Engineer: A tryptophan sits among leucines on a helix of our target, a DUF4143 domain-containing protein from Bacteroidota. The binder is a nanobody, and both chains are numbered sequentially, without antibody numbering.

Target: MQSSAEVDILYPHQGIVIPIEIKSGSTGSLKSLHQFIDVSDHPYAIRMYAGKFNLERAMTPGKKPYLLLNLPYYLGTLLPLYAEWLITQKL

Starting nanobody: QVQLVETGGGLVQAGGSLRLSCAASGSTFNIDIMGWFRQAPGKEREFVATIQWRDGSTYYADSVKGRFTISRDNGKNMVYLQMHSLKPEDTAIYYCAAVDISARDPNYPKEYWGQGTQVTVSS

Here is the predicted structure of the unmutated complex.
């Protein structure tokens, strides 16, 4: 098991780095993503998974609010468009 | 039910310019974001540029930044890709894409693609 706080993908977009976690279909831990967000100067994250599209106003265990885009895998071809849309959303 | 139609492709010499157009028709009023992708023979489709419909903010792939400009005309439901300083590596089928994220479909956003227009850059 990796013990580091590394997310699956670090996605550079518009001068920030958006953390992306890829889940294999269960509600897995977002621990690494939360650790990344806790030290980030922006509130944006993406989870790619087998669920439905939604924009979630979430909070890390450290009480830091952020925006989590839940992006179904089949929409991933247009990730650059969804990322651009995401960063114009407000907490 | 949105239909996207690309025009403006063709053959151009290296160093030349082309302007692609994407006309959107149908139930277009809730489109949130549009963009361009391209696919060369035997290669994966790759992102080129995108534009937010409401505020006009843009984002470009590194390979085209400084050479290509995406723009829009909200009154005509048109998105444009102005291409300058074209290289043989820009040869591809160019596809327009649009996303309606605010649709009242509870399962997923609605994604739309055009049929593509060929751009060929000769050396």
């Amino acid at each position: 098991m990796q013990s580091s706080a590394e997310v699956d993908i670090l996605y550079p977009h518009q001068g920030i780095v958006i953390p992306i976690e890829i889940k294999s279909g269960s509600t897995g831990s977002l621990k690494s993503l939360h650790q990344f967000i806790d030290v980030s100067d922006h509130p944006y994250a993406i989870r790619m998974y087998a669920g439905k599209f939604n924009l979630e106003r979430a909070m890390t265990p450290g009480k830091k609010p952020y925006l989590l885009l839940n992006l179904p895998y089949y929409l991933g071809t247009l990730l650059p468009l969804y990322a651009e849309w995401l960063i114009t959303q407000k907490l | 039910q949105v239909q996207l139609v690309e025009t403006g492709g063709g053959l151009v010499q290296a160093g030349g310019s082309l302007r692609l157009s994407c006309a959107a028709s149908g139930s277009t009023f809730n489109i949130d974001i549009m963009g361009w992708f391209r696919q060369a023979p035997g290669k994966e489709r790759e992102f080129v540029a995108t534009i937010q419909w409401r505020d006009g903010s843009t984002y470009y792939a590194d390979s085209v930044k400084g050479r290509f400009t995406i723009s829009r005309d909200n009154g005509k439901n048109m998105v444009y890709l102005q291409m300058h300083s074209l290289k043989p590596e820009d040869t591809a089928i160019y596809y327009c894409a649009a996303v309606d994220i605010s649709a009242r479909d509870p399962n997923y956003p609605k994604e739309y693609w055009g049929q593509g227009t060929q751009v060929t850059v000769s050396s």

Analyst: All structures and binding effects here are computed rather than measured, and may be mistaken. At the start, the binder's CDR loops and framework meet target Leu81, Tyr82, Glu84 and Trp85 on that helix, along with neighbouring loops.

Engineer: Are binder changes Val99→Leu, Asn107→Thr and Pro109→Phe, all in CDR3, predicted to strengthen or weaken binding?

Analyst: To weaken it greatly. In the parent sequence, Val99 rests on target Tyr82, Pro109 meets Phe53, Leu75 and Tyr82, and Asn107 grazes Lys52 and Phe53. The variant has no reliable placement, so crowding by the larger side chains is only a guess.

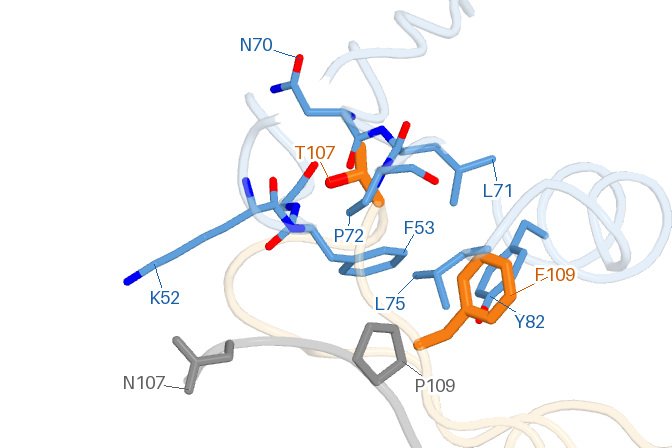
Asn107→Thr and Pro109→Phe overlaid on the parent's pose near target Phe53 and Tyr82, with old side chains gray, new ones orange and target residues blue. The close-ups each come from a single predicted structure, whose polar contacts are dashed; a bond that most other predictions lack is treated as absent in the text.

Engineer: How do Gly35→Ile in CDR1, with Gln52→Leu and Thr58→Leu in CDR2, affect recognition?

Analyst: Predicted recognition suffers badly, and no dependable pose emerges. Leucine cannot make Gln52's hydrogen bonds to target Thr88 and the Glu84 backbone. Isoleucine also adds bulk where Gly35 skims target Leu81, while Thr58's backbone bond to Gln14 might be disturbed.

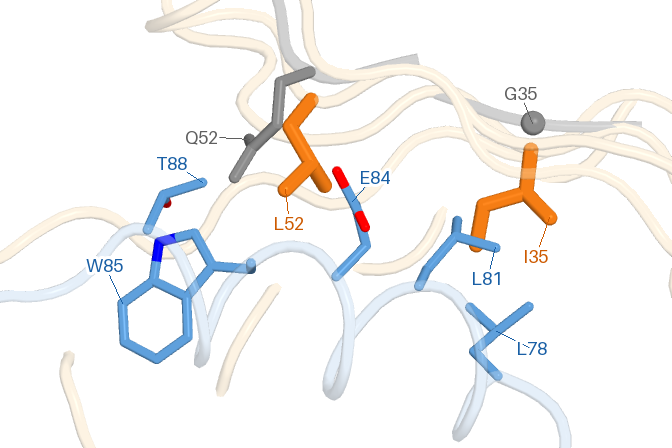
Gln52→Leu and Gly35→Ile overlaid on the parent's pose near target Leu81, Glu84 and Thr88.

Engineer: Can a design with Tyr59→Trp in CDR2, Val99→Trp and Ile101→Phe out-bind the parent sequence?

Analyst: No, it is predicted to fall short. Trp99 reaches target Leu75 and Leu78 and hydrogen-bonds to Tyr82, while Phe101 trades Phe53 for Leu81. But the binder sits differently, and position 59 loses target His13, Gln14 and Glu84. The bigger rings may not fit the original arrangement.

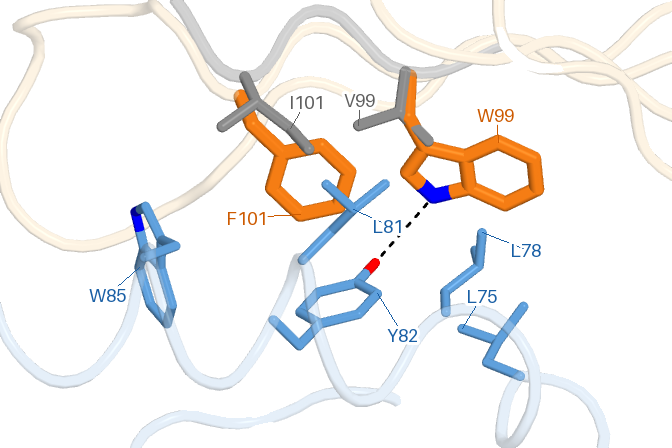
Ile101→Phe and Val99→Trp near target Leu81, Tyr82 and Trp85, with the old binder overlaid on the new pose.

Engineer: Briefly: Asp55→Ser in CDR2, Ile101→Val and Pro109→Val, and binding?

Analyst: Essentially no predicted effect. Position 55 hardly touched target Thr88 anyway. Both valines keep target Phe53, though 101 lets go of Tyr82 and 109 of Leu75. Binder Glu111 loses its hydrogen bond to Tyr82 while Asn107 gains one to the Phe53 backbone, so the shifts may cancel.

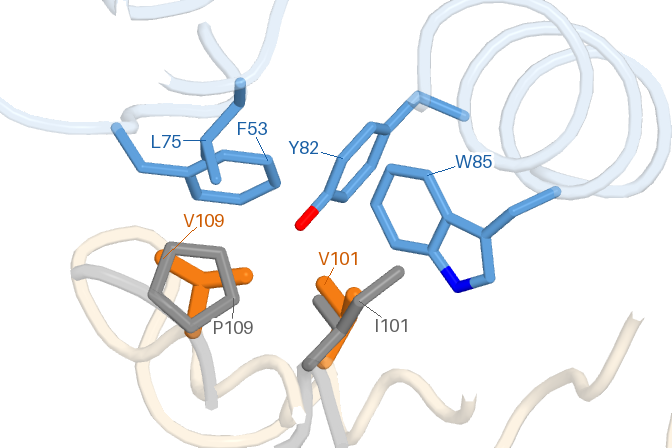
Pro109→Val and Ile101→Val beside target Phe53, Tyr82 and Trp85.

Engineer: Should Gln52→Arg, Pro109→Val and Glu111→Leu in CDR3 strengthen or weaken binding?

Analyst: The prediction is much weaker binding. Gln52 hydrogen-bonded to target Glu84 and Thr88, Pro109 lay against Phe53, and Glu111 bonded to Tyr82. With no credible pose for the variant, the cause stays open.

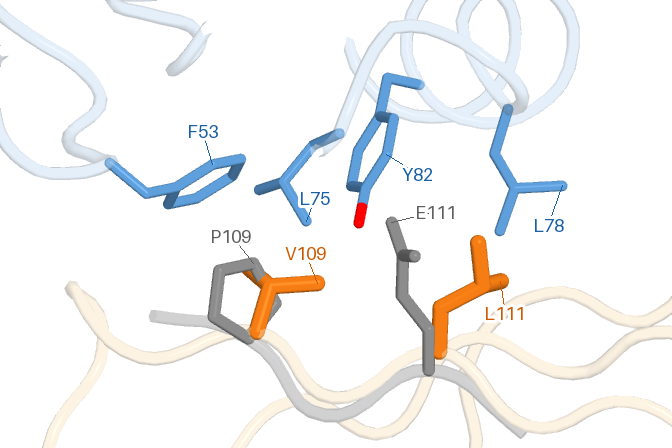
Glu111→Leu and Pro109→Val overlaid on the parent's pose near target Phe53, Leu78 and Tyr82.

Engineer: What happens to recognition with Gln52→Arg, Val99→Leu and Glu111→Leu?

Analyst: Predicted recognition improves greatly, and this becomes the parent sequence. The pose shifts, and Arg52 replaces glutamine's hydrogen bonds with a salt bridge to target Glu84, still leaning on Thr88. Leu99 spans target Leu81, Tyr82 and Trp85, where valine reached only Tyr82. Leu111 makes only light contact, but removes a charge beside target leucines. Each change also appears in an earlier losing design, so the combination seems to matter.

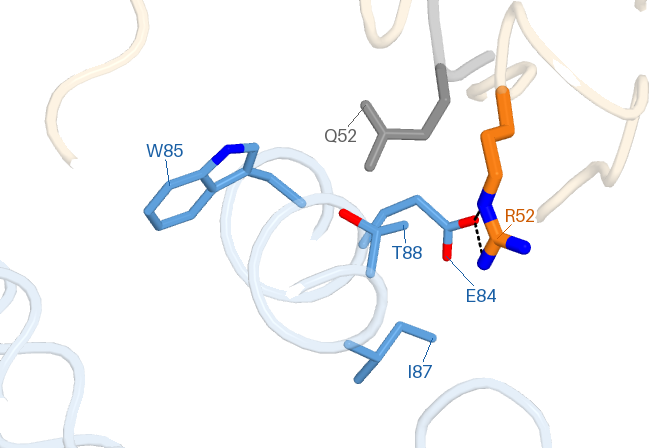
Gln52→Arg beside target Glu84 and Thr88.

Engineer: Can Thr58→Asp, Tyr59→Phe and Leu99→Val out-bind that parent?

Analyst: No, the design is predicted to fall far short. Asp58 keeps the backbone bond to target Gln14, and Phe59 keeps His13 and Gln14 but loses Pro80. Val99 holds only target Leu81, giving up Tyr82 and Trp85. That suggests leucine's reach matters, though the other changes may share the blame.

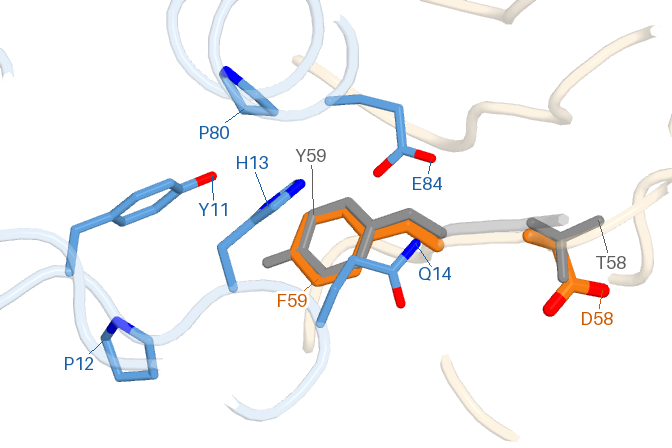
Tyr59→Phe and Thr58→Asp near target His13, Gln14 and Pro80.

Engineer: In short, what about Asp100→Ala, Ile101→Val and Ser102→Asp in CDR3?

Analyst: They improve predicted binding, and all three carry forward. Ile101 had no stable contact in this parent, whereas Val101 rests on target Trp85. Binder Asp32 in CDR1 also gains packing and a hydrogen bond there. Positions 100 and 102 make no lasting contact before or after, so any contribution is probably indirect, perhaps through loop shape.

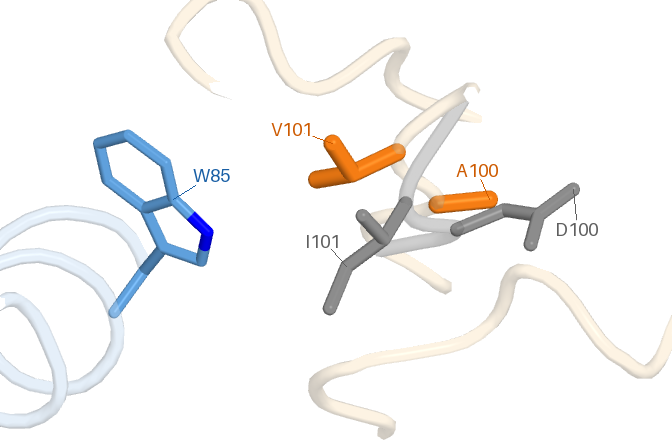
Ile101→Val and Asp100→Ala near target Trp85.

Engineer: Is binding predicted to be stronger or weaker with Thr58→Ser, Tyr59→Glu and Pro106→Val in CDR3?

Analyst: Weaker. Ser58 preserves the backbone bond to target Gln14, and position 106 still only brushes Trp85 and Gln89. Glu59 loses target His13, plausibly for want of a flat ring, and binder Arg52 no longer packs against Glu84.

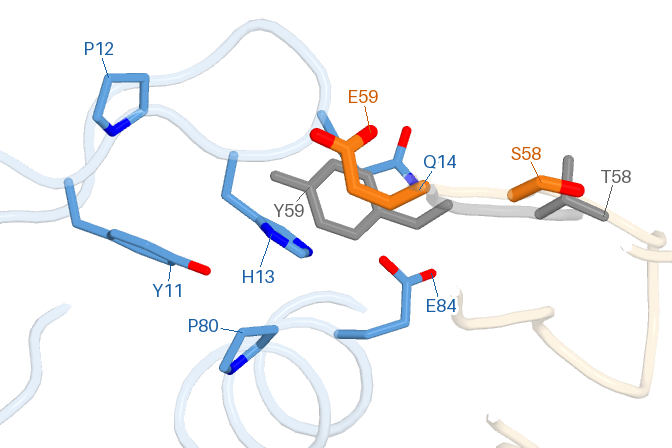
Tyr59→Glu and Thr58→Ser near target His13 and Gln14.

Engineer: Help me understand how Thr58→Glu, Tyr59→Phe and Pro109→Asp affect recognition.

Analyst: It suffers heavily in the prediction. Glu58 loses the backbone bond to target Gln14, although Phe59 keeps its neighbours and adds Pro80. Asp109 hydrogen-bonds to target Trp85 but abandons Phe53, and binder Asp32 loses its hold on Trp85. A carboxylate may be a poor substitute for proline between aromatic rings.

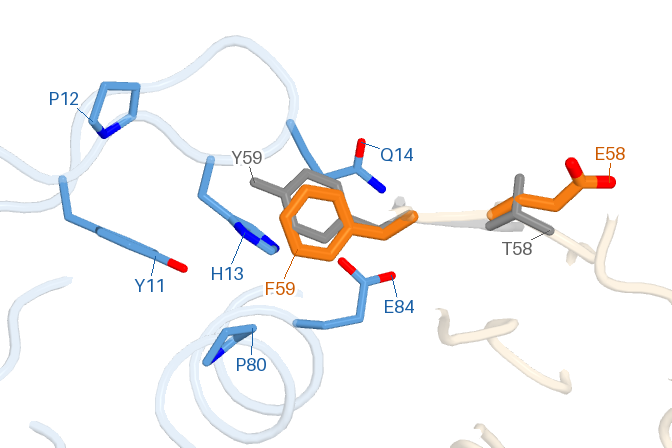
Tyr59→Phe and Thr58→Glu near target His13, Gln14 and Pro80.

Engineer: Could Ile33→Thr in CDR1, with Tyr108→Glu and Leu111→Ile in CDR3, beat the parent sequence?

Analyst: No, predicted binding is lower. Thr33 keeps target Leu81 and Glu84 but loses Trp85, as does binder Asp32. Glu108 only skims target Phe53, where tyrosine packed. Ile111 settles against target Leu78 and Tyr82, apparently too little to offset the lost aromatic contacts.

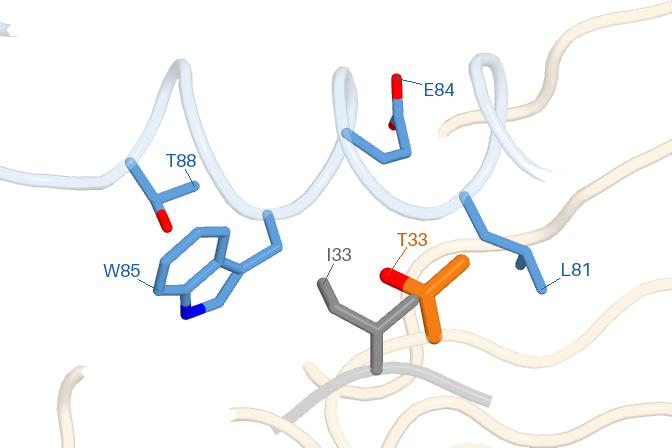
Ile33→Thr beside target Leu81, Glu84 and Trp85.

Engineer: Briefly: Tyr59→Ile, Leu99→Ser and Asn107→Asp?

Analyst: They severely impair predicted binding, leaving no trustworthy pose. Tyr59 lay against target His13 and Gln14, Leu99 covered the helix, and Asn107 touched Leu55 and hydrogen-bonded to Arg57. Small, polar serine seems ill suited to replace that leucine, but its effect is not isolated.

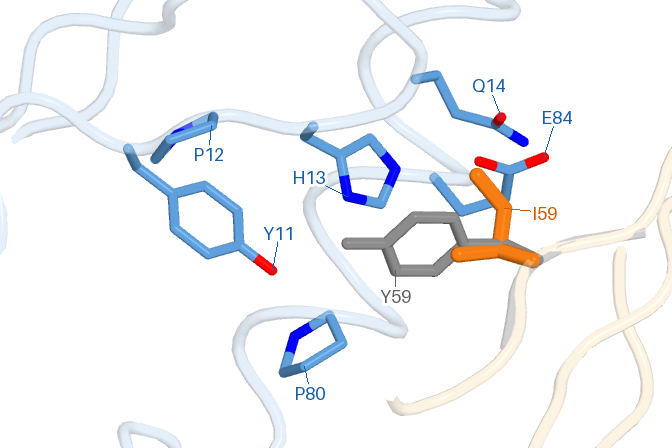
Tyr59→Ile overlaid on the parent's pose near target His13 and Gln14.

Engineer: Do Asp32→Ala, Ile33→Val and Leu111→Val strengthen or weaken binding?

Analyst: Neither; predicted binding stays about the same, and the parent is kept. Ala32 gives up the hydrogen bond to target Trp85, but Val33 retains Leu81, Glu84 and Trp85. Val111 sits more firmly on target Leu78, Leu81 and Tyr82. Valine resembles threonine in size, so nonpolar character may be what counts at 33.

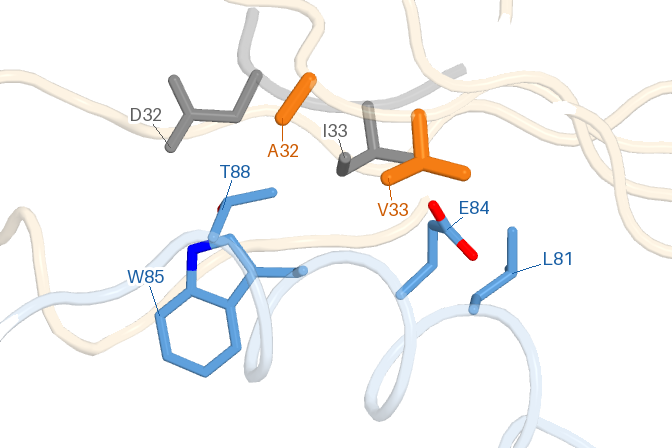
Ile33→Val and Asp32→Ala near target Leu81, Glu84 and Trp85.

Engineer: What do Asp32→Ser, Asn107→Ser and Tyr108→Arg mean for recognition?

Analyst: Predicted recognition looks essentially the same. Ser32 loses the hydrogen bond to target Trp85, Ser107 keeps Leu55 but drops the bond to Arg57, and Arg108 scarcely reaches Phe53. Nothing visibly compensates, so those contacts appear dispensable.

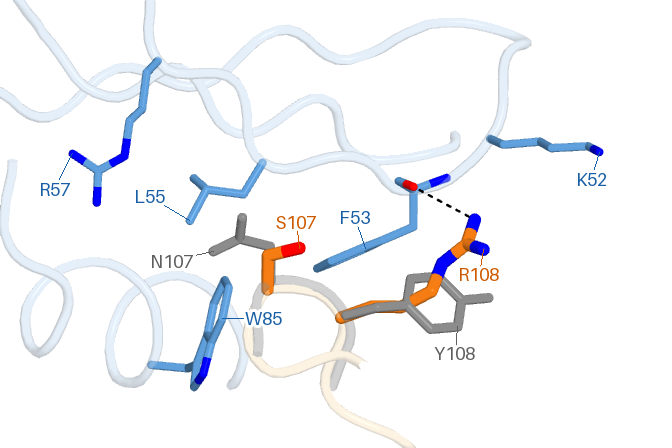
Asn107→Ser and Tyr108→Arg near target Phe53, Leu55 and Arg57.

Engineer: Can Met34→Val in CDR1, Pro109→Val and Leu111→Val out-bind the parent sequence?

Analyst: No, they fall short in the prediction. Val109 adds target Tyr82 to Phe53 and Trp85, and Val111 firms up against Leu81 and Tyr82. Binder Asp32 loses its hydrogen bond, but that was tolerated before, so the contacts explain little. Position 34 makes no stable target contact either way; it usually faces a nanobody's core, where valine might disturb loop support.

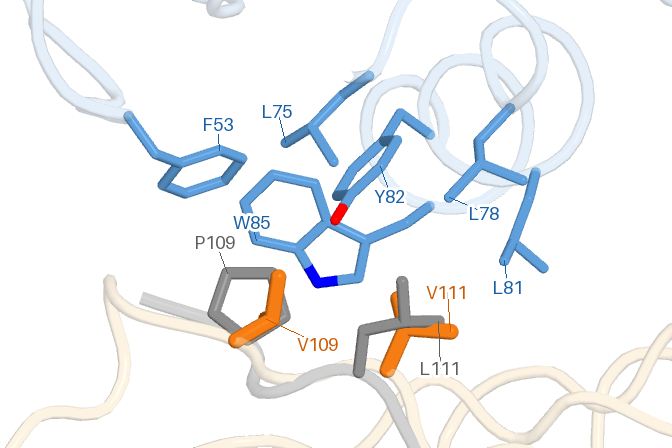
Pro109→Val and Leu111→Val near target Phe53, Leu81, Tyr82 and Trp85.

Engineer: Ile33→Phe, Pro106→Arg and Tyr108→Phe?

Analyst: They sharply impair predicted binding, and no convincing pose remains. Pro106 only grazed target Trp85 and Gln89, and Tyr108 rested on Phe53. Ile33 fitted among target Leu81, Glu84 and Trp85, where phenylalanine may be too large, though losing proline's rigidity could also hurt.

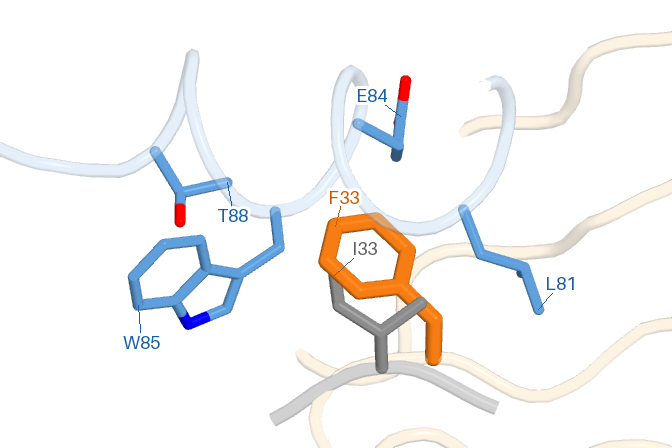
Ile33→Phe overlaid on the parent's pose near target Leu81, Glu84 and Trp85.

Engineer: Which design comes out best overall?

Analyst: The one carrying Gln52→Arg, Val99→Leu, Asp100→Ala, Ile101→Val, Ser102→Asp and Glu111→Leu. It is predicted to bind far better than the start, with a confidently modelled interface.

Final nanobody: QVQLVETGGGLVQAGGSLRLSCAASGSTFNIDIMGWFRQAPGKEREFVATIRWRDGSTYYADSVKGRFTISRDNGKNMVYLQMHSLKPEDTAIYYCAALAVDARDPNYPKLYWGQGTQVTVSS

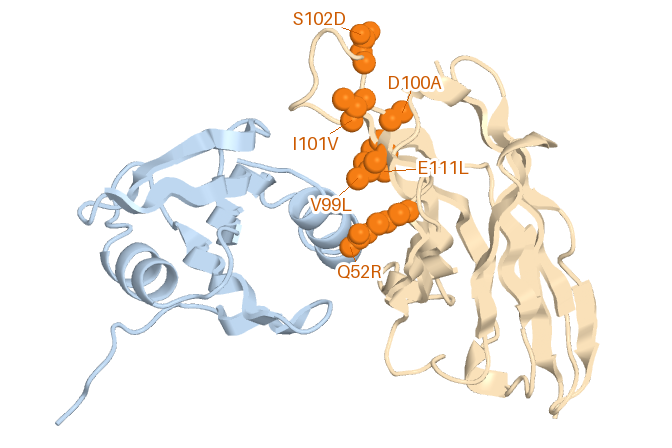
The whole final complex, target pale blue and binder pale orange, with side chains that differ from the start as orange spheres.

Engineer: So what does this target want from a binder?

Analyst: The predictions favor medium-sized nonpolar side chains over target Leu81, Tyr82 and Trp85: leucine at binder 99, isoleucine or valine at 33, valine at 101 and proline at 109, which also meets Phe53. Binder Phe37, Phe47 and Trp113 extend that cover across target Leu78 and Pro80, with leucine or valine nearby at 111. At the edge, they favor Arg52 paired with target Glu84, and Thr58 and Tyr59 beside target Gln14 and His13. Binder positions 32, 107 and 108 look more forgiving.

Since changes always come in groups, the warnings are inferences. The predictions disfavor large aromatics at 33, 99 or 109, polar replacements at those same positions, shortening Leu99, and replacing Thr58 or Tyr59.